Target, a copper chaperone from Ferruginibacter sp. (possibly a single domain of it): MEILIFKTNLTDAKRIGDIEPSLDIHPDIFHWNVDLNDNDNILRIMTNNIAGEEVENMLLSAGYYCEELK

Starting design, an 89-residue minibinder: MIKSKIKFRVTVKLLAIFKLIDVKNGNDWIAFLFESKDAYILNVDDKDAPKGEEVEWYYFDKSEPFDKEEAKKFIKLNYPNLIIIKEEN

In silico complex, binder last:
């Protein structure tokens, strides 16, 4: 299992709500959350099989910035 | 002791899931205990709070032992209103 970590512009609960259905239905995402206490609005994805690029594309398709921190 | 926040991809093993209730407001909480190569990682999350709020990540280097029992002690100390209602592996 991996924890993937992304810098985002998900700055509030409304923006998080916009991507929430896409993350909740994904069969390979075990758990996720956004940490709004971090100025980078850190998205953490717990997974076995998802590529960071797939997560980035999901957020970009919803109109949001997403960059995996490596 | 918490040394530094991990902000990059990490391989982990899930050691435990704790389901908890806040006895003052009835909110459901969840906590995840992970082990990485260099750290134990505890995520504590209020499931009934607005998304992005009440999310905490704690990182413990392996200079000290930190198992399920230490995680429960940490939660009890830092979240005195939470009681653990279920533990899963």
């Amino acid at each position: 299992m991996e924890i993937l970590i992304f810098k985002t512009n998900l700055t509030d609960a409304k923006r998080i709500g916009d991507i929430e259905p896409s993350l909740d239905i994904h069969p390979d995402i075990f758990h996720w959350n956004v940490d709004l206490n971090d100025n980078d609005n850190i998205l953490r994805i717990m997974t076995n099989n998802i590529a960071g690029e797939e997560v980035e594309n999901m957020l970009l398709s919803a109109g949001y910035y997403c960059e995996e921190l490596k | 002791m918490i040394k530094s926040k991990i902000k990059f991809r990490v391989t982990v093993k899930l050691l435990a899931i704790f389901k908890l209730i806040d006895v003052k407001n009835g909110n459901d909480w969840i906590a995840f205990l992970f082990e990485s190569k260099d750290a134990y990682i505890l995520n504590v999350d209020d499931k009934d709070a607005p998304k992005g709020e009440e999310v905490e990540w704690y990182y413990f280097d392996k200079s000290e032992p930190f198992d399920k029992e230490e995680a429960k002690k940490f939660i009890k100390l830092n979240y005195p209103n939470l009681i653990i209602i279920k533990e899963e592996n």

The site spans the target's first strand (M1 to I5), a neighbouring surface formed by F30, H31, N33, R44 and M46, the helix bearing A13, I16 and E20, and nearby loops. The binder's first strand pairs with the target's through backbone hydrogen bonds from binder V10 and V12, while its other strands and loops reach across the rest of the site.

Nothing here has been tested in the laboratory: all structures and effects on binding are computed. Each candidate adds mutations to the template, the best design up to that point.

## Candidate 1

What does F34->V/E56->K do to the starting design?

Prediction: It underperforms in silico. On the binder's second strand, F34 rests against target M1, I3 and M46, whereas valine only grazes M46. Position 56 has little contact before or after, so poorer cover of this hydrophobic patch is a plausible cause, though binder K7 also loses its salt bridges to target D38 and D40.

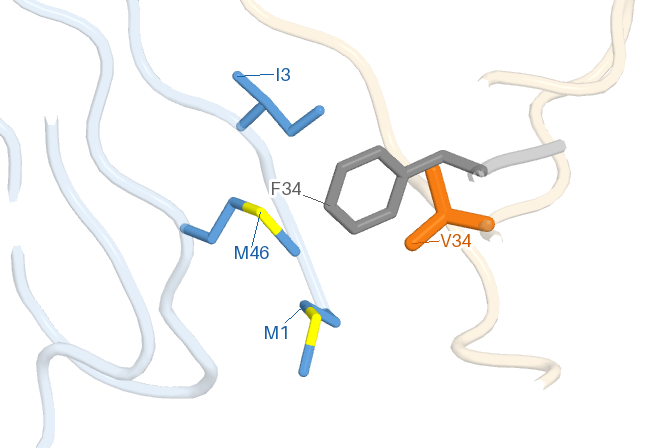
F34->V beside target M1, I3 and M46, with the old side chain gray, the new one orange and target residues blue. These views use one predicted model apiece and draw its polar contacts as dashes; a bond that most other predictions lack is treated as absent in the text.

## Candidate 2

How does V10->A/G52->S fare?

Prediction: This candidate is predicted to bind far more weakly. Alanine keeps the backbone hydrogen bond to target I3 but gives up valine's packing against it. In a binder loop, serine loses the backbone bond that G52 makes with target L36, perhaps because the loop needs a conformation that comes easily only to glycine.

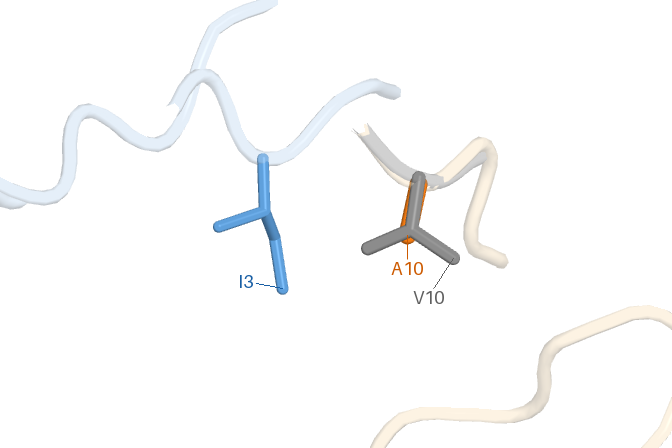
V10->A next to target I3.

## Candidate 3

What follows from F8->G/K51->L?

Prediction: The pair comes out ahead and becomes the template. Binder K51 lies against target I16 and forms a salt bridge with E20; leucine trades that bridge for packing along A13, I16 and E20, suggesting that this helix face suits a nonpolar partner. Glycine only brushes target K70, where F8 packs, and binder K7 loses its salt bridges. The effects of the two mutations cannot be separated.

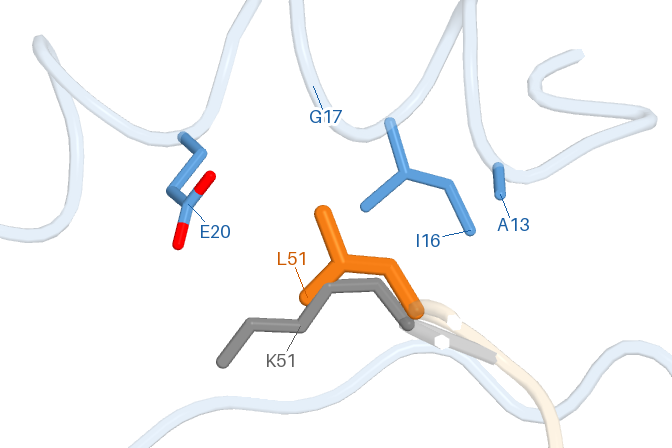
K51->L against target A13, I16, G17 and E20.

## Candidate 4

What is the effect of F34->L/D45->E?

Prediction: The design is predicted to bind more tightly, and both mutations are carried forward. Leucine retains phenylalanine's contact with target M46 but not with I3, and binder F32 and N43 now settle against M46 too. On the third strand, the hydrogen bond from position 45 moves from target N33 to H31. Glutamate's longer reach, a closer fit around M46, or both may account for the gain.

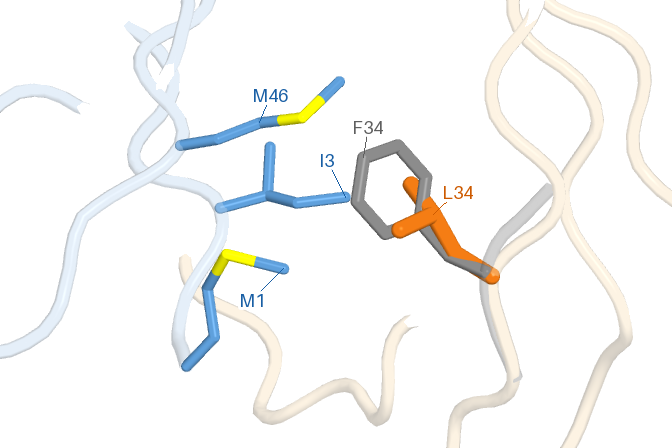
F34->L with target M1, I3 and M46.

## Candidate 5

Where does K5->G/Y59->W leave the design?

Prediction: It finishes about level with the template, which stays. Binder K5 only skims target D38, and glycine has no lasting contact. Tyrosine and tryptophan at 59 both sit at the fringe of target R44, so little appears to be at stake.

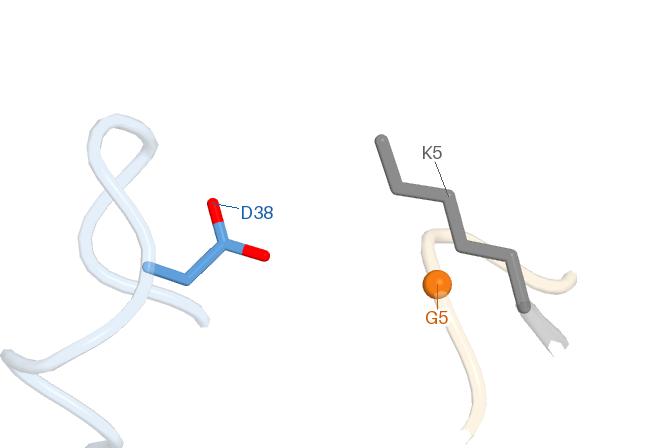
K5->G near target D38.

## Candidate 6

What happens with F32->N/L51->V?

Prediction: These mutations are expected to hurt badly. The ring of binder F32 lies across target F30, H31 and M46, while the small, polar asparagine scarcely reaches H31. Valine at 51 holds on to target I16 but loses A13 and E20. Packing thins in separate parts of the site, which probably explains the large drop.

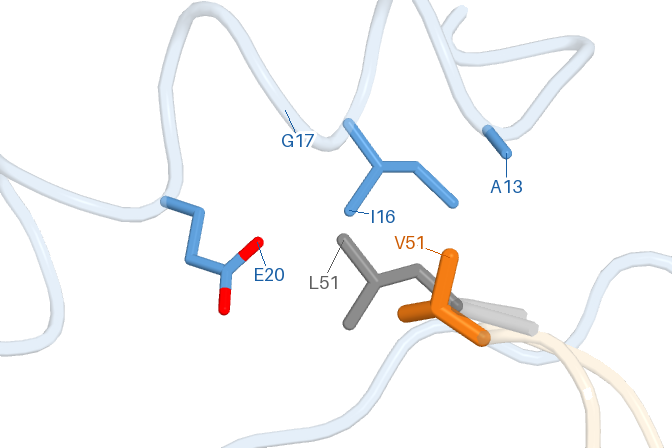
L51->V facing target A13, I16, G17 and E20.

## Candidate 7

How does E45->F/L51->D compare with the template?

Prediction: It comes out far behind. Phenylalanine at 45 leans on target H31 but cannot replace glutamate's hydrogen bond to it. Aspartate at 51 keeps only target I16 among leucine's packing partners and brings a negative charge close to target E20, where repulsion is likely.

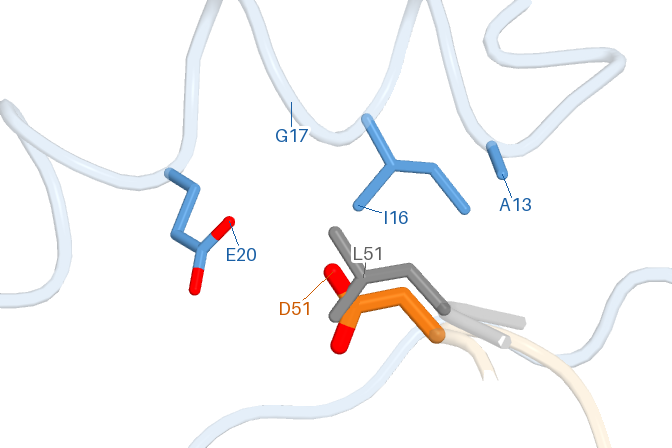
L51->D beside target A13, I16, G17 and E20.

## Candidate 8

And what of I17->M/L51->D?

Prediction: This version is predicted to bind worse. Aspartate here retains leucine's contacts with target A13 and I16, but again meets the like charge of E20. Methionine at 17 loses only a glancing touch on target F30. Since candidate 7 shares L51->D and falls further, E45->F seems costlier than I17->M.

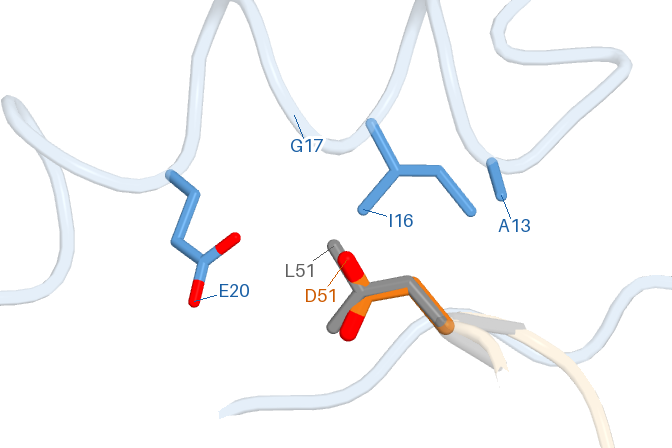
L51->D with target A13, I16, G17 and E20 around it.

## Candidate 9

What comes of L51->I/V55->M?

Prediction: The candidate underperforms by a wide margin in silico. Isoleucine keeps target A13 and I16 but exchanges E20 for W32. On the fourth strand, methionine extends valine's contact with target N33 to V34 and D35, while binder N43 and W57 lose their hydrogen bonds to N33. The added packing apparently does not make up for the disturbed polar contacts.

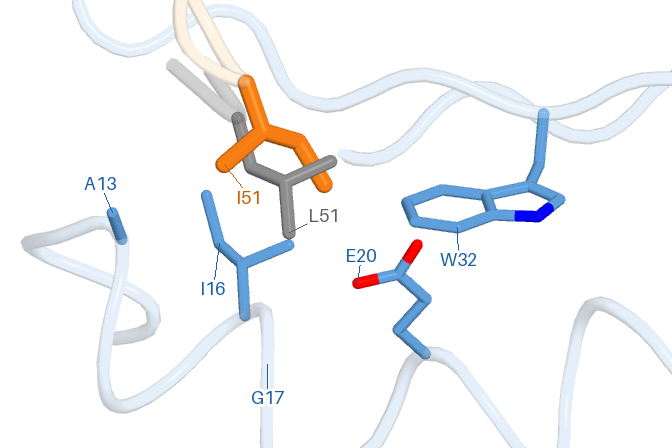
L51->I among target A13, I16, G17, E20 and W32.

## Candidate 10

How does the design respond to I6->E/K7->E/L51->W?

Prediction: It is predicted to bind more weakly. Glutamate at 6 abandons isoleucine's hydrophobic contact with target I5, and position 7 remains marginal. Tryptophan at 51 covers target I16, E20 and W32 but leaves A13. Either the lost I5 contact or the ring's different fit could be responsible.

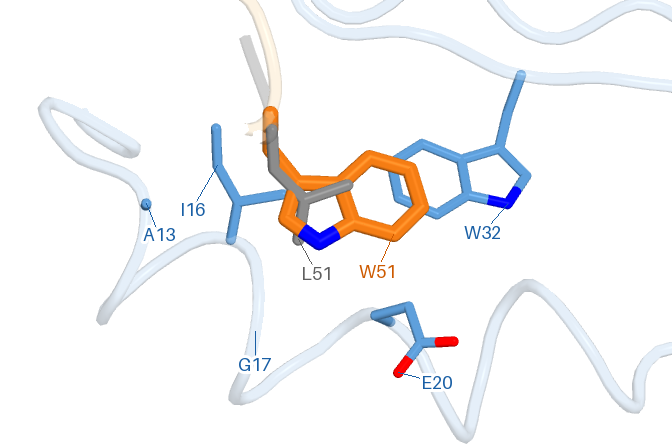
L51->W alongside target A13, I16, G17, E20 and W32.

## Candidate 11

What does L14->Y/L34->F bring?

Prediction: The pair is expected to hurt. Binder L14, on the first strand, nestles against target M1 and F30; tyrosine merely brushes M1. Restoring F34 recovers target I3, but binder F32 and N43 come away from target M46, consistent with leucine at 34 leaving its neighbours more room.

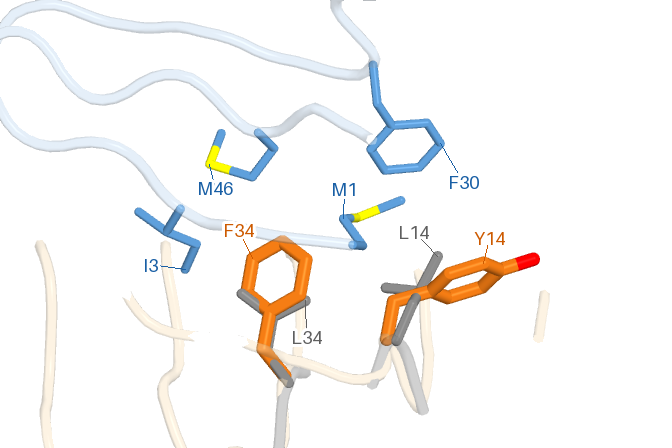
L34->F and L14->Y with target M1, I3, F30 and M46.

## Candidate 12

What is the outcome of F32->I/A39->I?

Prediction: The design falls far behind, and it cannot be placed on the target with confidence. In the template, F32 contacts target F30, H31 and M46, while A39 on the third strand has no stable target contact. Extra bulk at 39 might disturb the binder's own structure, but there are no reliable new contacts to explain the result.

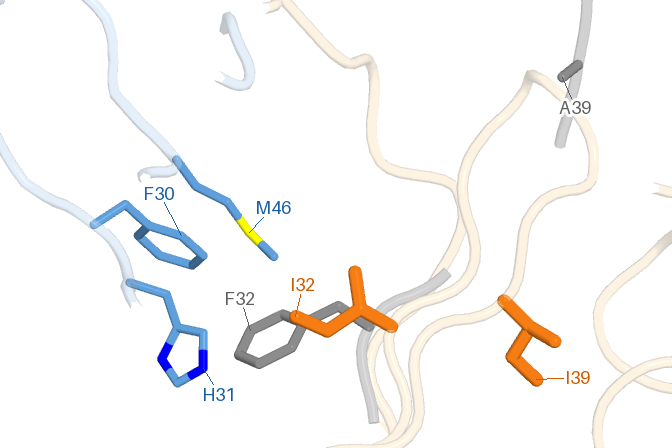
F32->I and A39->I, laid onto the template's pose, with target F30, H31 and M46.

## Candidate 13

How does L34->I/E45->S turn out?

Prediction: Much weaker binding is predicted. Serine at 45 loses glutamate's hydrogen bond to target H31, presumably for lack of reach. Isoleucine at 34 touches target I3 as well as M46, yet binder F32 and N43 lose their hold on M46, as they do in candidate 11.

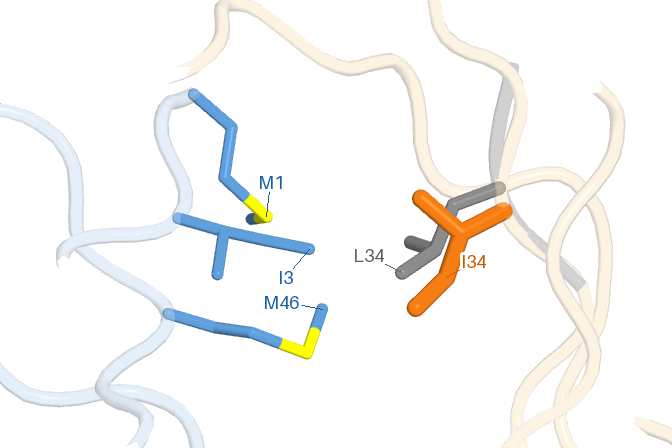
L34->I near target M1, I3 and M46.

## Candidate 14

What results from I41->W/G52->A/E56->R?

Prediction: The combination underperforms heavily in silico. Tryptophan at 41 firms up a faint contact with target I3, but binder V10 loses its own packing there. Alanine at 52 rests on target V34 and L36 and forfeits glycine's backbone bond to L36, as serine does, again suggesting that this loop needs glycine. Position 56 still only grazes target N37.

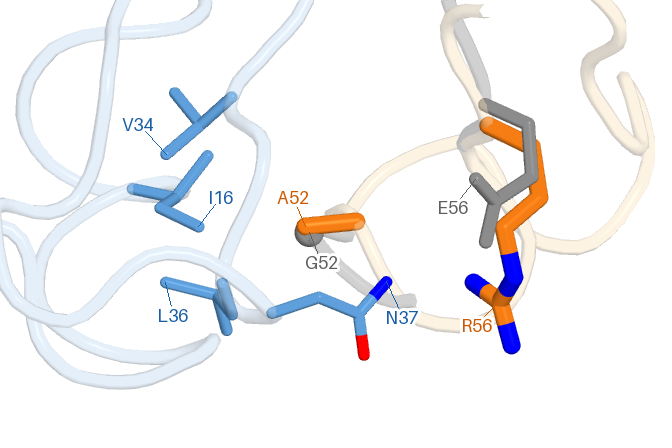
G52->A and E56->R with target I16, V34, L36 and N37.

## Candidate 15

Where does I6->L/K7->Y/E45->G land?

Prediction: It lands far behind the template. Leucine at 6 loosens the contact with target I5, and tyrosine at 7 swaps light touches on target L69 and K70 for one on I5. Glycine at 45 has no side chain to bond with target H31. A new backbone bond from binder G8 to target L69 seems too little to offset these losses.

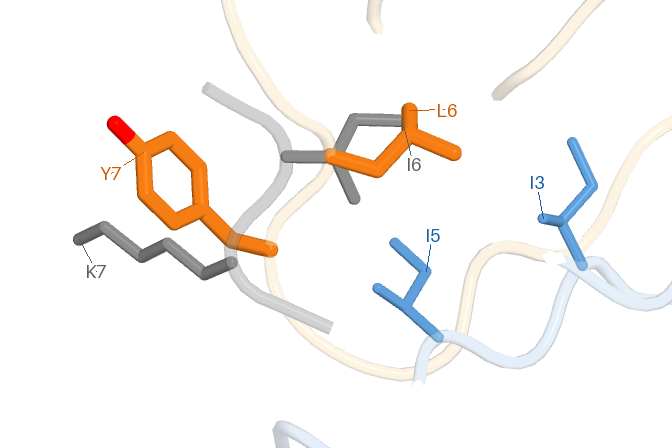
I6->L and K7->Y beside target I3 and I5.

## Candidate 16

What does the design make of R9->L/L14->R?

Prediction: It is predicted to bind far worse. Binder R9 forms salt bridges with target E2 and E68 and lies along E2 and L4; leucine keeps only the packing on E2. Arginine at 14 leaves target F30 and hardly reaches M1. Charge is removed from an acidic patch and placed by a nonpolar one, and both changes look unfavorable.

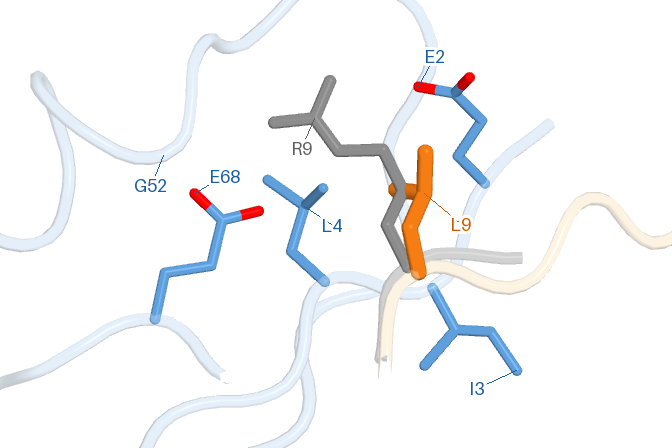
R9->L with target E2, I3, L4, G52 and E68.

## Candidate 17

How does K7->I/V10->Q/F32->I perform?

Prediction: Expected binding is about unchanged, and the template is kept. Position 7 stays peripheral, and glutamine at 10 preserves the backbone bond to target I3 without valine's packing. Isoleucine at 32 keeps target H31 and M46 but loses F30. Binder L34 and I17 take up target I3 and F30 respectively, which may compensate. This casts suspicion on A39->I in candidate 12, though it does not isolate it.

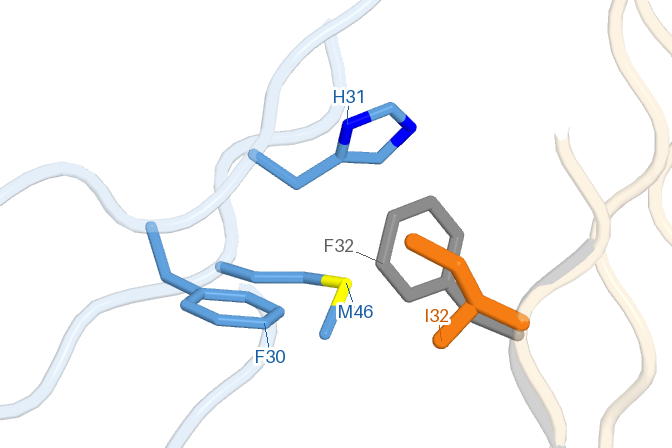
F32->I against target F30, H31 and M46.

## Candidate 18

What happens with S4->N/G8->R/K68->I?

Prediction: The candidate outperforms the template in silico and replaces it. Arginine at 8 packs against target K70, which glycine only brushes, and asparagine at 4 edges toward target D35, D38 and R44, where serine has no lasting contact. Binder I6 gains a backbone hydrogen bond to target R44 and binder K7 a salt bridge to target D38, so the whole loop may be better seated. Binder position 68, in a helix, has no stable target contact either way.

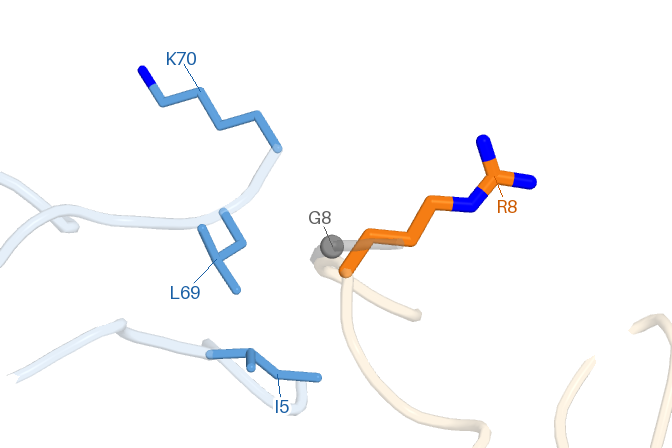
G8->R next to target I5, L69 and K70.

## Candidate 19

What is the effect of F32->W/L34->K/L51->V?

Prediction: Together they are expected to hurt greatly. Tryptophan at 32 keeps target H31 and M46 but loses F30, as does binder L14. Lysine at 34 adds contact with target I3 and a hydrogen bond to H31, though a charge beside nonpolar I3 and M46 may be costly. Valine at 51 gains target W32 but again gives up A13 and E20.

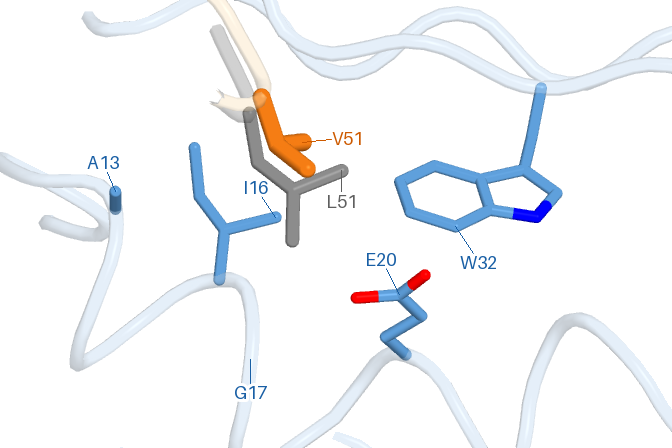
L51->V among target A13, I16, G17, E20 and W32.

## The best design

Candidate 18 is the best overall and is predicted to bind far better than the start, with a confidently modelled interface. It differs from the start by S4->N/F8->R/F34->L/D45->E/K51->L/K68->I.

Its sequence: MIKNKIKRRVTVKLLAIFKLIDVKNGNDWIAFLLESKDAYILNVEDKDAPLGEEVEWYYFDKSEPFDIEEAKKFIKLNYPNLIIIKEEN

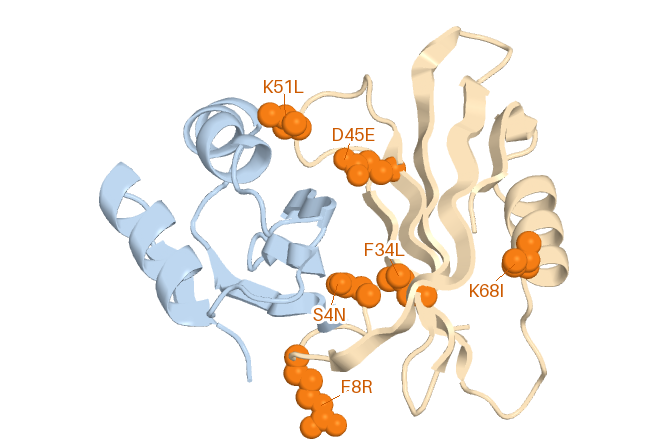
The final complex, with the target pale blue, the binder pale orange and side chains that differ from the start as orange spheres.

## What does this target want from a binder?

Every candidate combines mutations, so preferences at single positions are inferences. The predictions favor backbone pairing of binder V10 and V12 with target I3 and M1, and a glycine at binder 52 bonded to target L36. They favor hydrophobic cover for target I3, F30 and M46, supplied by binder V10, V12, L14, F32, L34 and W57, with isoleucine tolerated at 32 in one setting. At binder 51 they favor leucine, the only residue tried that packs against target A13, I16 and E20 together.

Around this core, the predictions favor matched polar groups: binder R9 for target E2 and E68, binder E45 for target H31, and binder N43 and W57 for target N33. In the best design, binder I6, K7 and R8 add contacts with target R44, D38 and K70.

The predictions disfavor designs with an acid facing target E20, valine or isoleucine at binder 34 or 51, a side chain at 52, a positive charge at 14 or 34, or a residue at 45 that loses the hydrogen bond. Added packing that comes at the expense of existing hydrogen bonds tends to leave a design behind.